# Nanobody mutations against a fungal DRBM domain-containing protein

A glutamine on one of the target's helices forms hydrogen bonds with the backbone of two nanobody loops, CDR1 and CDR2. The site also takes in a second helix and the tail of the chain, which is rich in glycine and tyrosine. The target is a DRBM domain-containing protein from sordariomyceta.

Target sequence: MPSSSSSSSHHHHHHHSHQTTSSSWQQKLEEVCREYEYSAPEYQLVSDRRGGRTAWSSIVVVFNTTIQARYWYDGKNLNNAREDAAEAALNWLQQKYGYGSGY

Starting nanobody: QLQLQESGPGLVKPSETLSLTCTVSGGSVDDIAHGWGWIRQPPGKGLEWIGHIFRLEGSYYEPSLENRVTISVDTSKNQFSLKLSSVTAADTAVYYCARVRFGGEFDHRGQGTLVTVSS

This is the structural model for those sequences.
């Protein structure tokens, strides 16, 4: 499982967390859940020991489904694990619900 | 407050590309909870779905049109567009742009613009 946060994810180096002009993946996922009247996303951090170091990832429960983050992070970057899970969940939602011609 | 407005040429010659733009105001095309799409109504017929796109990924097109249609988003102009290539008289219709919910429902629609395909 890759732990390539510096080479694969194109947005977790650029978080400044306090800017109101851009929203995090967690905020976007919460907005989607609110728009469609689902429960707020619920995150759970998961860990695994690798060569004497602990690596971290996250799942998120959204739309009654558990979605896993794509990558593993060190303990200084736990919020990046939650951001990864949120982005994965948004991609999953668009794949699952993006098709339809019910106009 | 959300408003959608179609623009583009009303007359297109056969075999050419029909190109329309939808300008969004009172909302953002960057809205991750919604998609953006196009429908049309040929003269004397019902509404026909053309396709739609969601912000993160995935364009979804009516299968009979899939090889001729492209929907694109321009976030800098808050617009999205339709290109339909190789048009014939069968593509004459009133074209509407619309906002799309997950599941495919169109919950807001523009006023429509007539595009006539004629020599």
């Amino acid at each position: 499982m890759p732990s390539s946060s510096s080479s694969s994810s194109h947005h977790h180096h650029h978080h400044h967390s306090h800017q109101t002009t851009s929203s995090s993946w967690q905020q976007k996922l919460e907005e989607v859940c609110r728009e469609y009247e689902y429960s707020a996303p619920e995150y759970q951090l998961v860990s695994d020991r690798r060569g004497g170091r602990t690596a971290w990832s996250s799942i998120v429960v959204v739309f009654n489904t558990t979605i896993q983050a794509r990558y593993w992070y060190d303990g200084k970057n736990l919020n990046n694990a939650r951001e990864d899970a949120a982005e994965a969940a948004l991609n999953w939602l668009q794949q699952k619900y993006g098709y339809g011609s019910g106009y | 407050q959300l408003q959608l407005q179609e623009s583009g040429p009303g007359l297109v010659k056969p075999s050419e590309t029909l190109s329309l733009t939808c300008t969004v105001s009172g909302g953002s095309v960057d809205d991750i909870a919604h998609g953006w799409g196009w429908i049309r109504q040929p003269p004397g017929k019902g509404l026909e779905w053309i396709g739609h796109i969601f912000r993160l990924e995935g364009s979804y097109y009516e299968p009979s049109l899939e090889n001729r249609v492209t929907i694109s988003v321009d976030t800098s102009k808050n617009q999205f567009s339709l290109k339909l290539s190789s048009v014939t008289a069968a593509d004459t219709a009133v074209y509407y742009c619309a906002r799309v919910r997950f599941g495919g429902e169109f919950d807001h629609r523009g006023q429509g613009t007539l595009v006539t395909v004629s020599s």

That glutamine is target Gln94, with each chain numbered sequentially rather than by an antibody scheme. All structures and binding outcomes here are computational estimates, and none has been measured. Each mutant is built on the running best, initially the starting nanobody, and compared with it.

Mutant 1. With I32Q in CDR1, predicted affinity is much lower. The isoleucine rests against target Lys28 while its backbone hydrogen-bonds to target Gln94, but the glutamine version cannot be placed reliably. A polar amide may be a poor partner for the hydrocarbon stretch of the lysine.

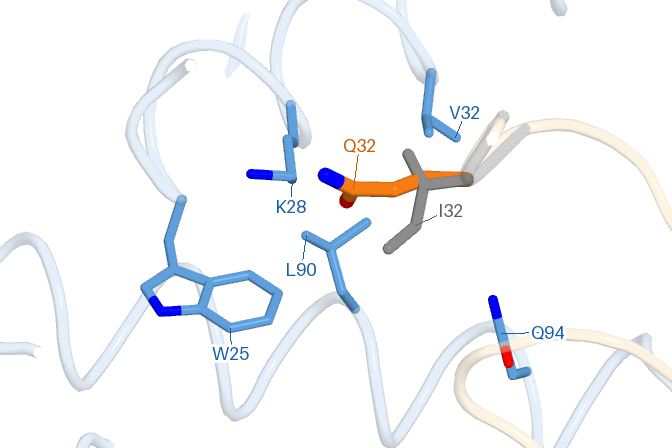
I32Q overlaid on the earlier pose, with the old side chain gray, the new one orange, and target Trp25, Lys28, Val32, Leu90 and Gln94 blue. Throughout, dashed lines are the polar contacts of just the one model drawn; only those that persist from model to model count as bonds in the text.

Mutant 2. R55I, in CDR2, makes the modelled interaction stronger and is carried forward in the running best. Arginine and isoleucine both merely graze target Gln94, so the contacts do not explain the gain.

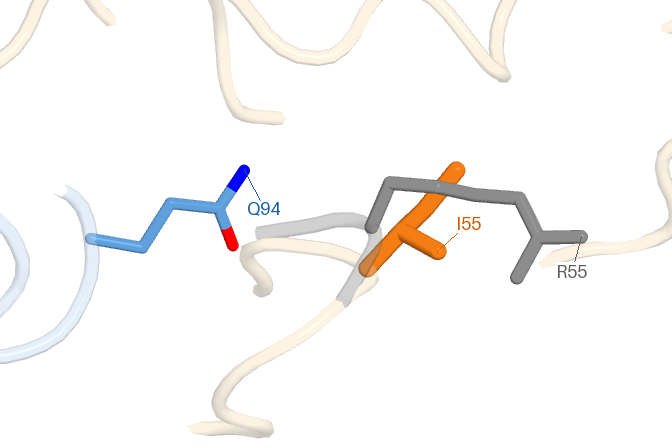
R55I beside target Gln94.

Mutant 3. The CDR1 mutation H34L is expected to hurt badly. Histidine lies against target Glu35 and hydrogen-bonds to it, whereas leucine yields no dependable model of the complex. The likely cost is leaving a carboxylate beside a side chain that cannot donate a hydrogen bond.

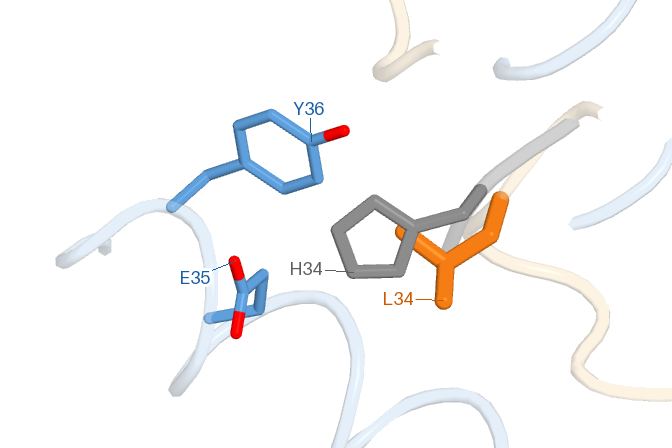
H34L on the earlier pose, with target Glu35 and Tyr36.

Mutant 4. R101S, in CDR3, lowers predicted affinity sharply. Arginine makes a salt bridge with target Glu35 and leans on target Tyr36. With serine the binding arrangement is uncertain, plausibly because it has neither the charge nor the reach for these contacts.

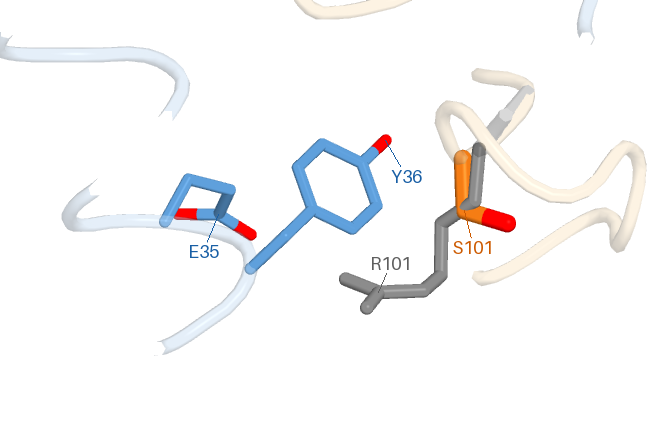
R101S on the earlier pose, with target Glu35 and Tyr36.

Mutant 5. With R101L, the modelled interaction gets much weaker, and no convincing complex emerges. Leucine offers more nonpolar surface than serine for target Tyr36, but this apparently cannot replace the arginine's pairing with target Glu35.

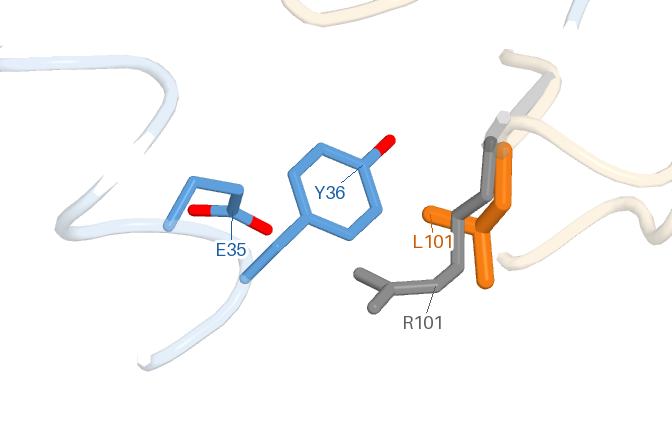
R101L overlaid on the earlier pose near target Glu35 and Tyr36.

Mutant 6. Predicted affinity is far lower for G103K in CDR3. The glycine shares a backbone-to-backbone hydrogen bond with target Tyr97, and the lysine mutant has no reliable placement. Such a bond brings two main chains close together, an approach that a long side chain could obstruct.

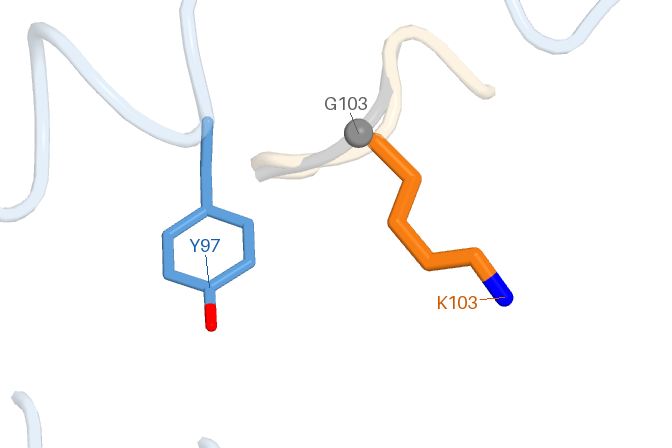
G103K on the earlier pose, with target Tyr97.

Mutant 7. G104N, one step along CDR3, greatly weakens the modelled interaction. This glycine's backbone hydrogen-bonds to that of target Gly102, while asparagine leaves the complex poorly defined. Adding a side chain may crowd the target's tail or change the shape of the loop.

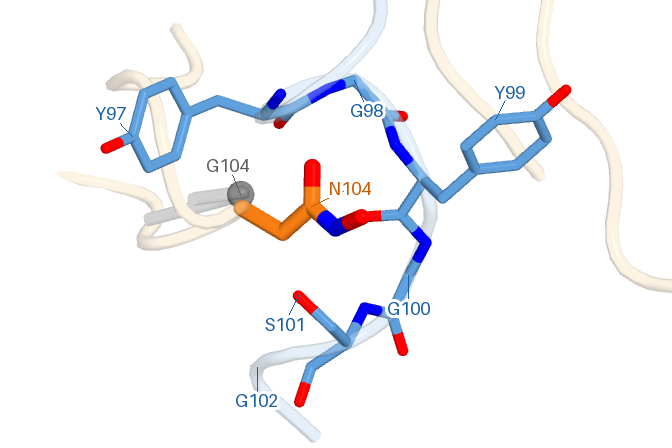
G104N with the target stretch from Tyr97 to Gly102.

Mutant 8. F106I, also in CDR3, leaves predicted affinity about the same, and the running best keeps phenylalanine. Both side chains sit against target Tyr103, which suggests that nonpolar bulk is enough here and an aromatic ring is optional.

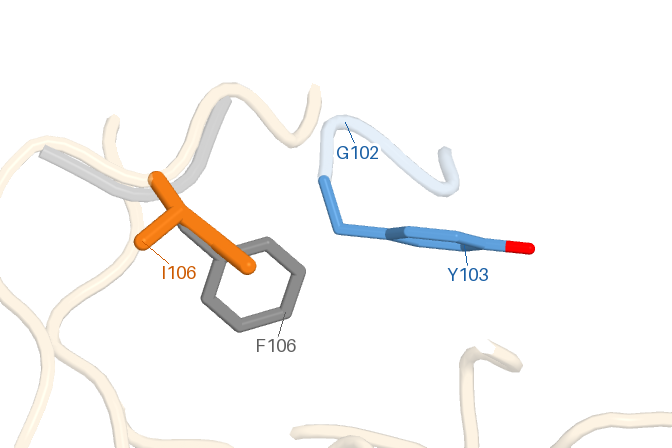
F106I with target Gly102 and Tyr103, the old binder overlaid on the new pose.

Mutant 9. In CDR2, F54Q is expected to hurt severely. The phenylalanine ring covers target Gln94 and Gly98, and without it no trustworthy arrangement is found. Glycine leaves its backbone exposed to a flat ring, a fit that flexible, polar glutamine probably cannot reproduce.

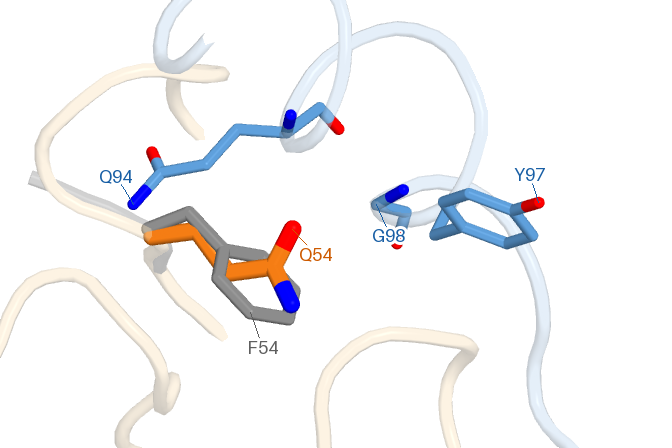
F54Q on the earlier pose, with target Gln94, Tyr97 and Gly98.

Mutant 10. H34I gives much lower predicted affinity and no well-defined complex. Like leucine, isoleucine cannot make the histidine's hydrogen bond to target Glu35. Two differently branched hydrocarbons fare alike, pointing to the missing polar ring as the cause.

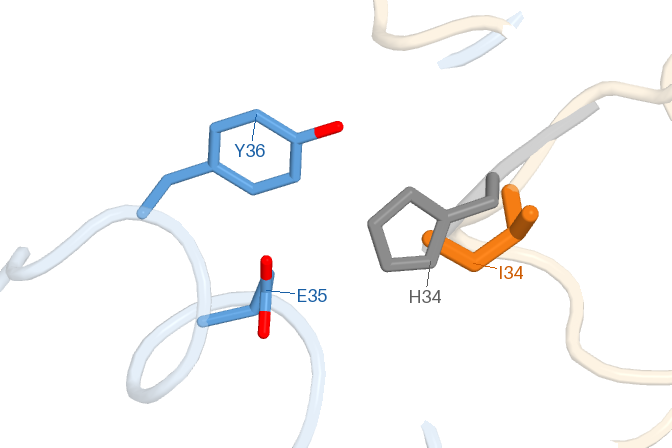
H34I on the earlier pose, with target Glu35 and Tyr36.

Mutant 11. The modelled interaction gets far weaker with A33L in CDR1. Alanine nestles against target Val32, and its backbone hydrogen-bonds to target Tyr36. The leucine mutant cannot be positioned with confidence, perhaps because the space suits little more than a methyl group.

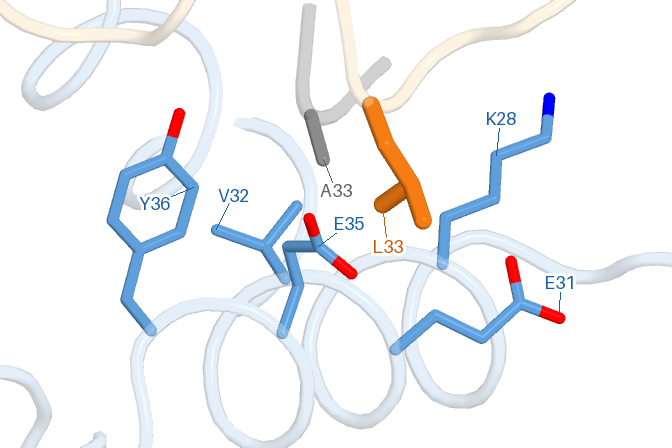
A33L among target Lys28, Glu31, Val32, Glu35 and Tyr36.

Mutant 12. F102Q, in CDR3, brings a large drop in predicted affinity. Phenylalanine bridges both target helices, touching Val32 and Tyr36 on one and Leu93, Gln94 and Tyr97 on the other, with a backbone hydrogen bond to Tyr36. Glutamine gives no dependable complex, presumably because an amide gains too little from shedding water in this largely hydrophobic pocket.

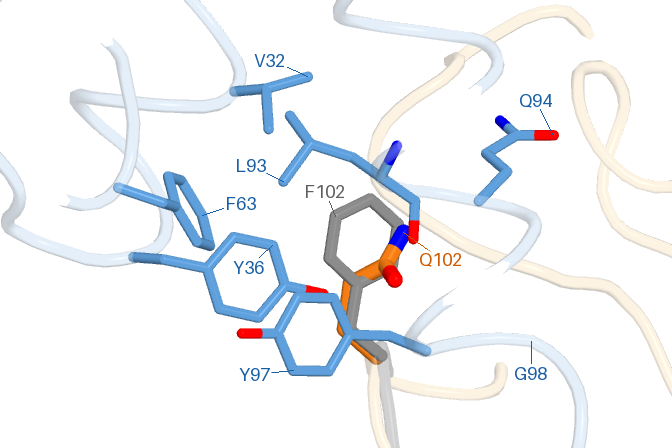
F102Q on the earlier pose, with target residues including Val32, Tyr36, Phe63, Leu93 and Tyr97.

Mutant 13. A33Y is expected to hurt greatly. Where alanine fits against target Val32 and Tyr36, tyrosine leaves the nanobody's placement in doubt. As with leucine, excess bulk is the simplest reading.

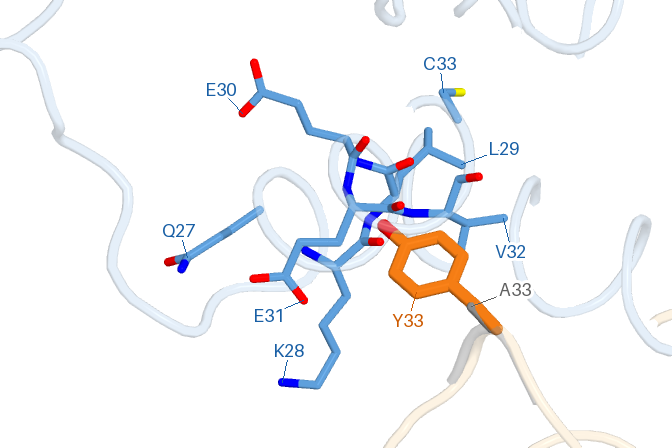
A33Y on the earlier pose, with target residues Gln27 through Cys33.

Mutant 14. For A33F, predicted affinity is much lower, with no reliable model of the complex. Phenylalanine lacks tyrosine's hydroxyl, so the ring itself seems too large for the alanine's place beside target Val32.

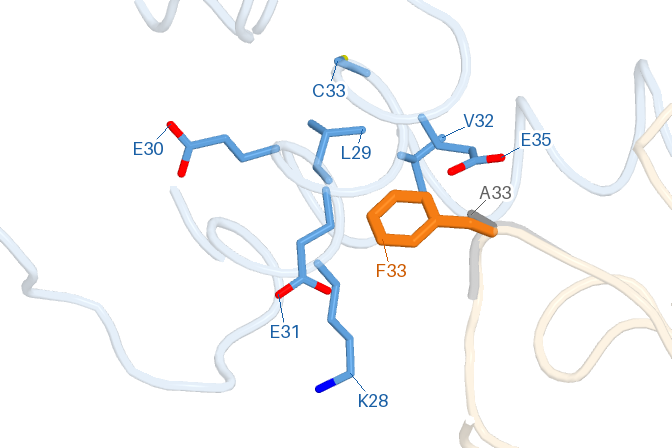
A33F on the earlier pose, with target residues including Lys28, Val32 and Glu35.

Mutant 15. R101M makes the modelled interaction far weaker and its geometry uncertain. Methionine is long and flexible like arginine but cannot form the salt bridge to target Glu35. Together with serine and leucine, it suggests that the charged guanidinium tip is what this position needs.

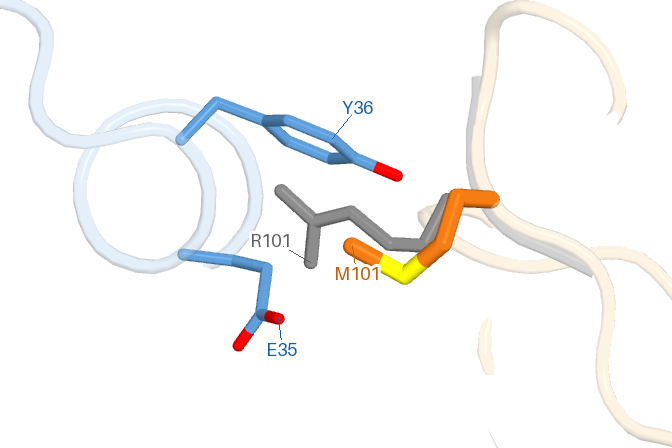
R101M on the earlier pose, with target Glu35 and Tyr36.

Mutant 16. With E57A in CDR2, predicted affinity is much higher, and the mutation joins R55I in the running best. Alanine keeps the glutamate's backbone hydrogen bond to target Gln94 and its packing against target Gln94 and Gln95. Elsewhere, nanobody Leu47 regains a backbone hydrogen bond to target Tyr103 that the starting design also has. The glutamate makes no salt bridge with the target, so removing it may spare the cost of partly burying an unpaired charge, though the unchanged local contacts cannot establish this.

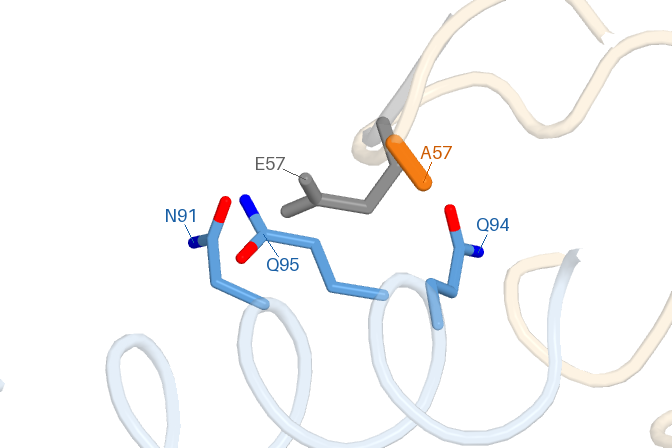
E57A with target Asn91, Gln94 and Gln95.

Mutant 17. A33P weakens the modelled interaction, though the loss is smaller than with the bulky replacements. Proline keeps the contacts alanine has in the running best, touching target Val32 and Glu35 and hydrogen-bonding through its backbone to target Tyr36. These contacts leave the loss unexplained, although proline's rigid ring may strain CDR1.

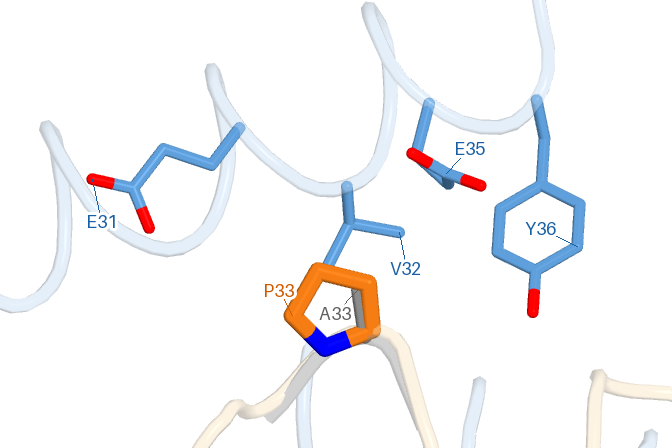
A33P with target Glu31, Val32, Glu35 and Tyr36.

Mutant 18. G104L is expected to hurt substantially. In the running best, the glycine only brushes target Tyr97, Gly100, Gly102 and Tyr103, whereas leucine presses against target Tyr97, Tyr99 and Gly100. However, nanobody Ala33 loses contact with target Glu35, and target Tyr103 loses its packing with nanobody Ile39 and its hydrogen bond with nanobody Leu47. As with asparagine, a side chain here seems to disturb the wider fit, outweighing any local gain.

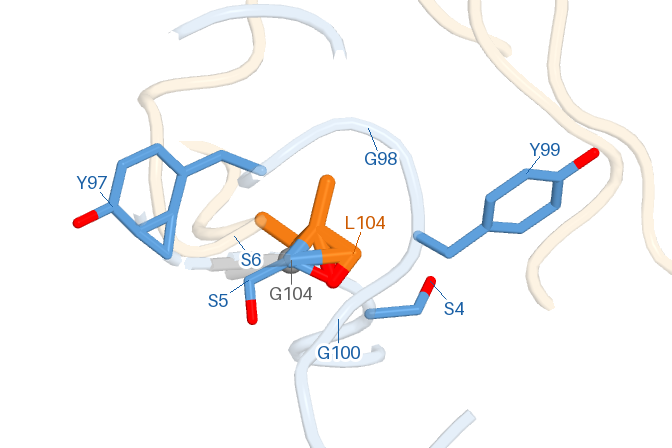
G104L with target Ser4 through Ser6 and Tyr97 through Gly100.

The best design overall carries R55I and E57A, and its predicted affinity is much higher than that of the starting nanobody.

Final nanobody: QLQLQESGPGLVKPSETLSLTCTVSGGSVDDIAHGWGWIRQPPGKGLEWIGHIFILAGSYYEPSLENRVTISVDTSKNQFSLKLSSVTAADTAVYYCARVRFGGEFDHRGQGTLVTVSS

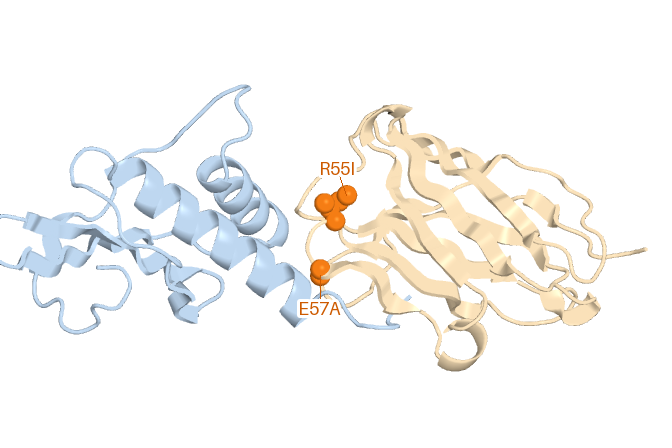
The whole final complex, with the target pale blue, the nanobody pale orange, and the side chains from R55I and E57A as orange spheres.

Against this target, the predictions favor a binder with aromatic rings at two places: Phe102 in the pocket between the helices, and Phe54 over target Gln94 and Gly98. They favor polar partners for target Glu35, supplied by the charge of nanobody Arg101 and the hydrogen bond of nanobody His34. In CDR1, nonpolar Ile32 is preferred to glutamine. Nanobody Leu56 and the framework residues Ile39, Leu47 and Trp49 add further modelled contacts, though no mutant tests them.

Small residues are favored where the chains come close, at nanobody Ala33, Gly103 and Gly104. In CDR2, the predictions prefer isoleucine at 55 and alanine at 57 to the original charged residues, while CDR3 position 106 accepts either phenylalanine or isoleucine. The changes to avoid in the binder are bulk or proline at 33, side chains on the two CDR3 glycines, polar amides in place of the hydrophobic anchors, and removal of either polar partner of target Glu35.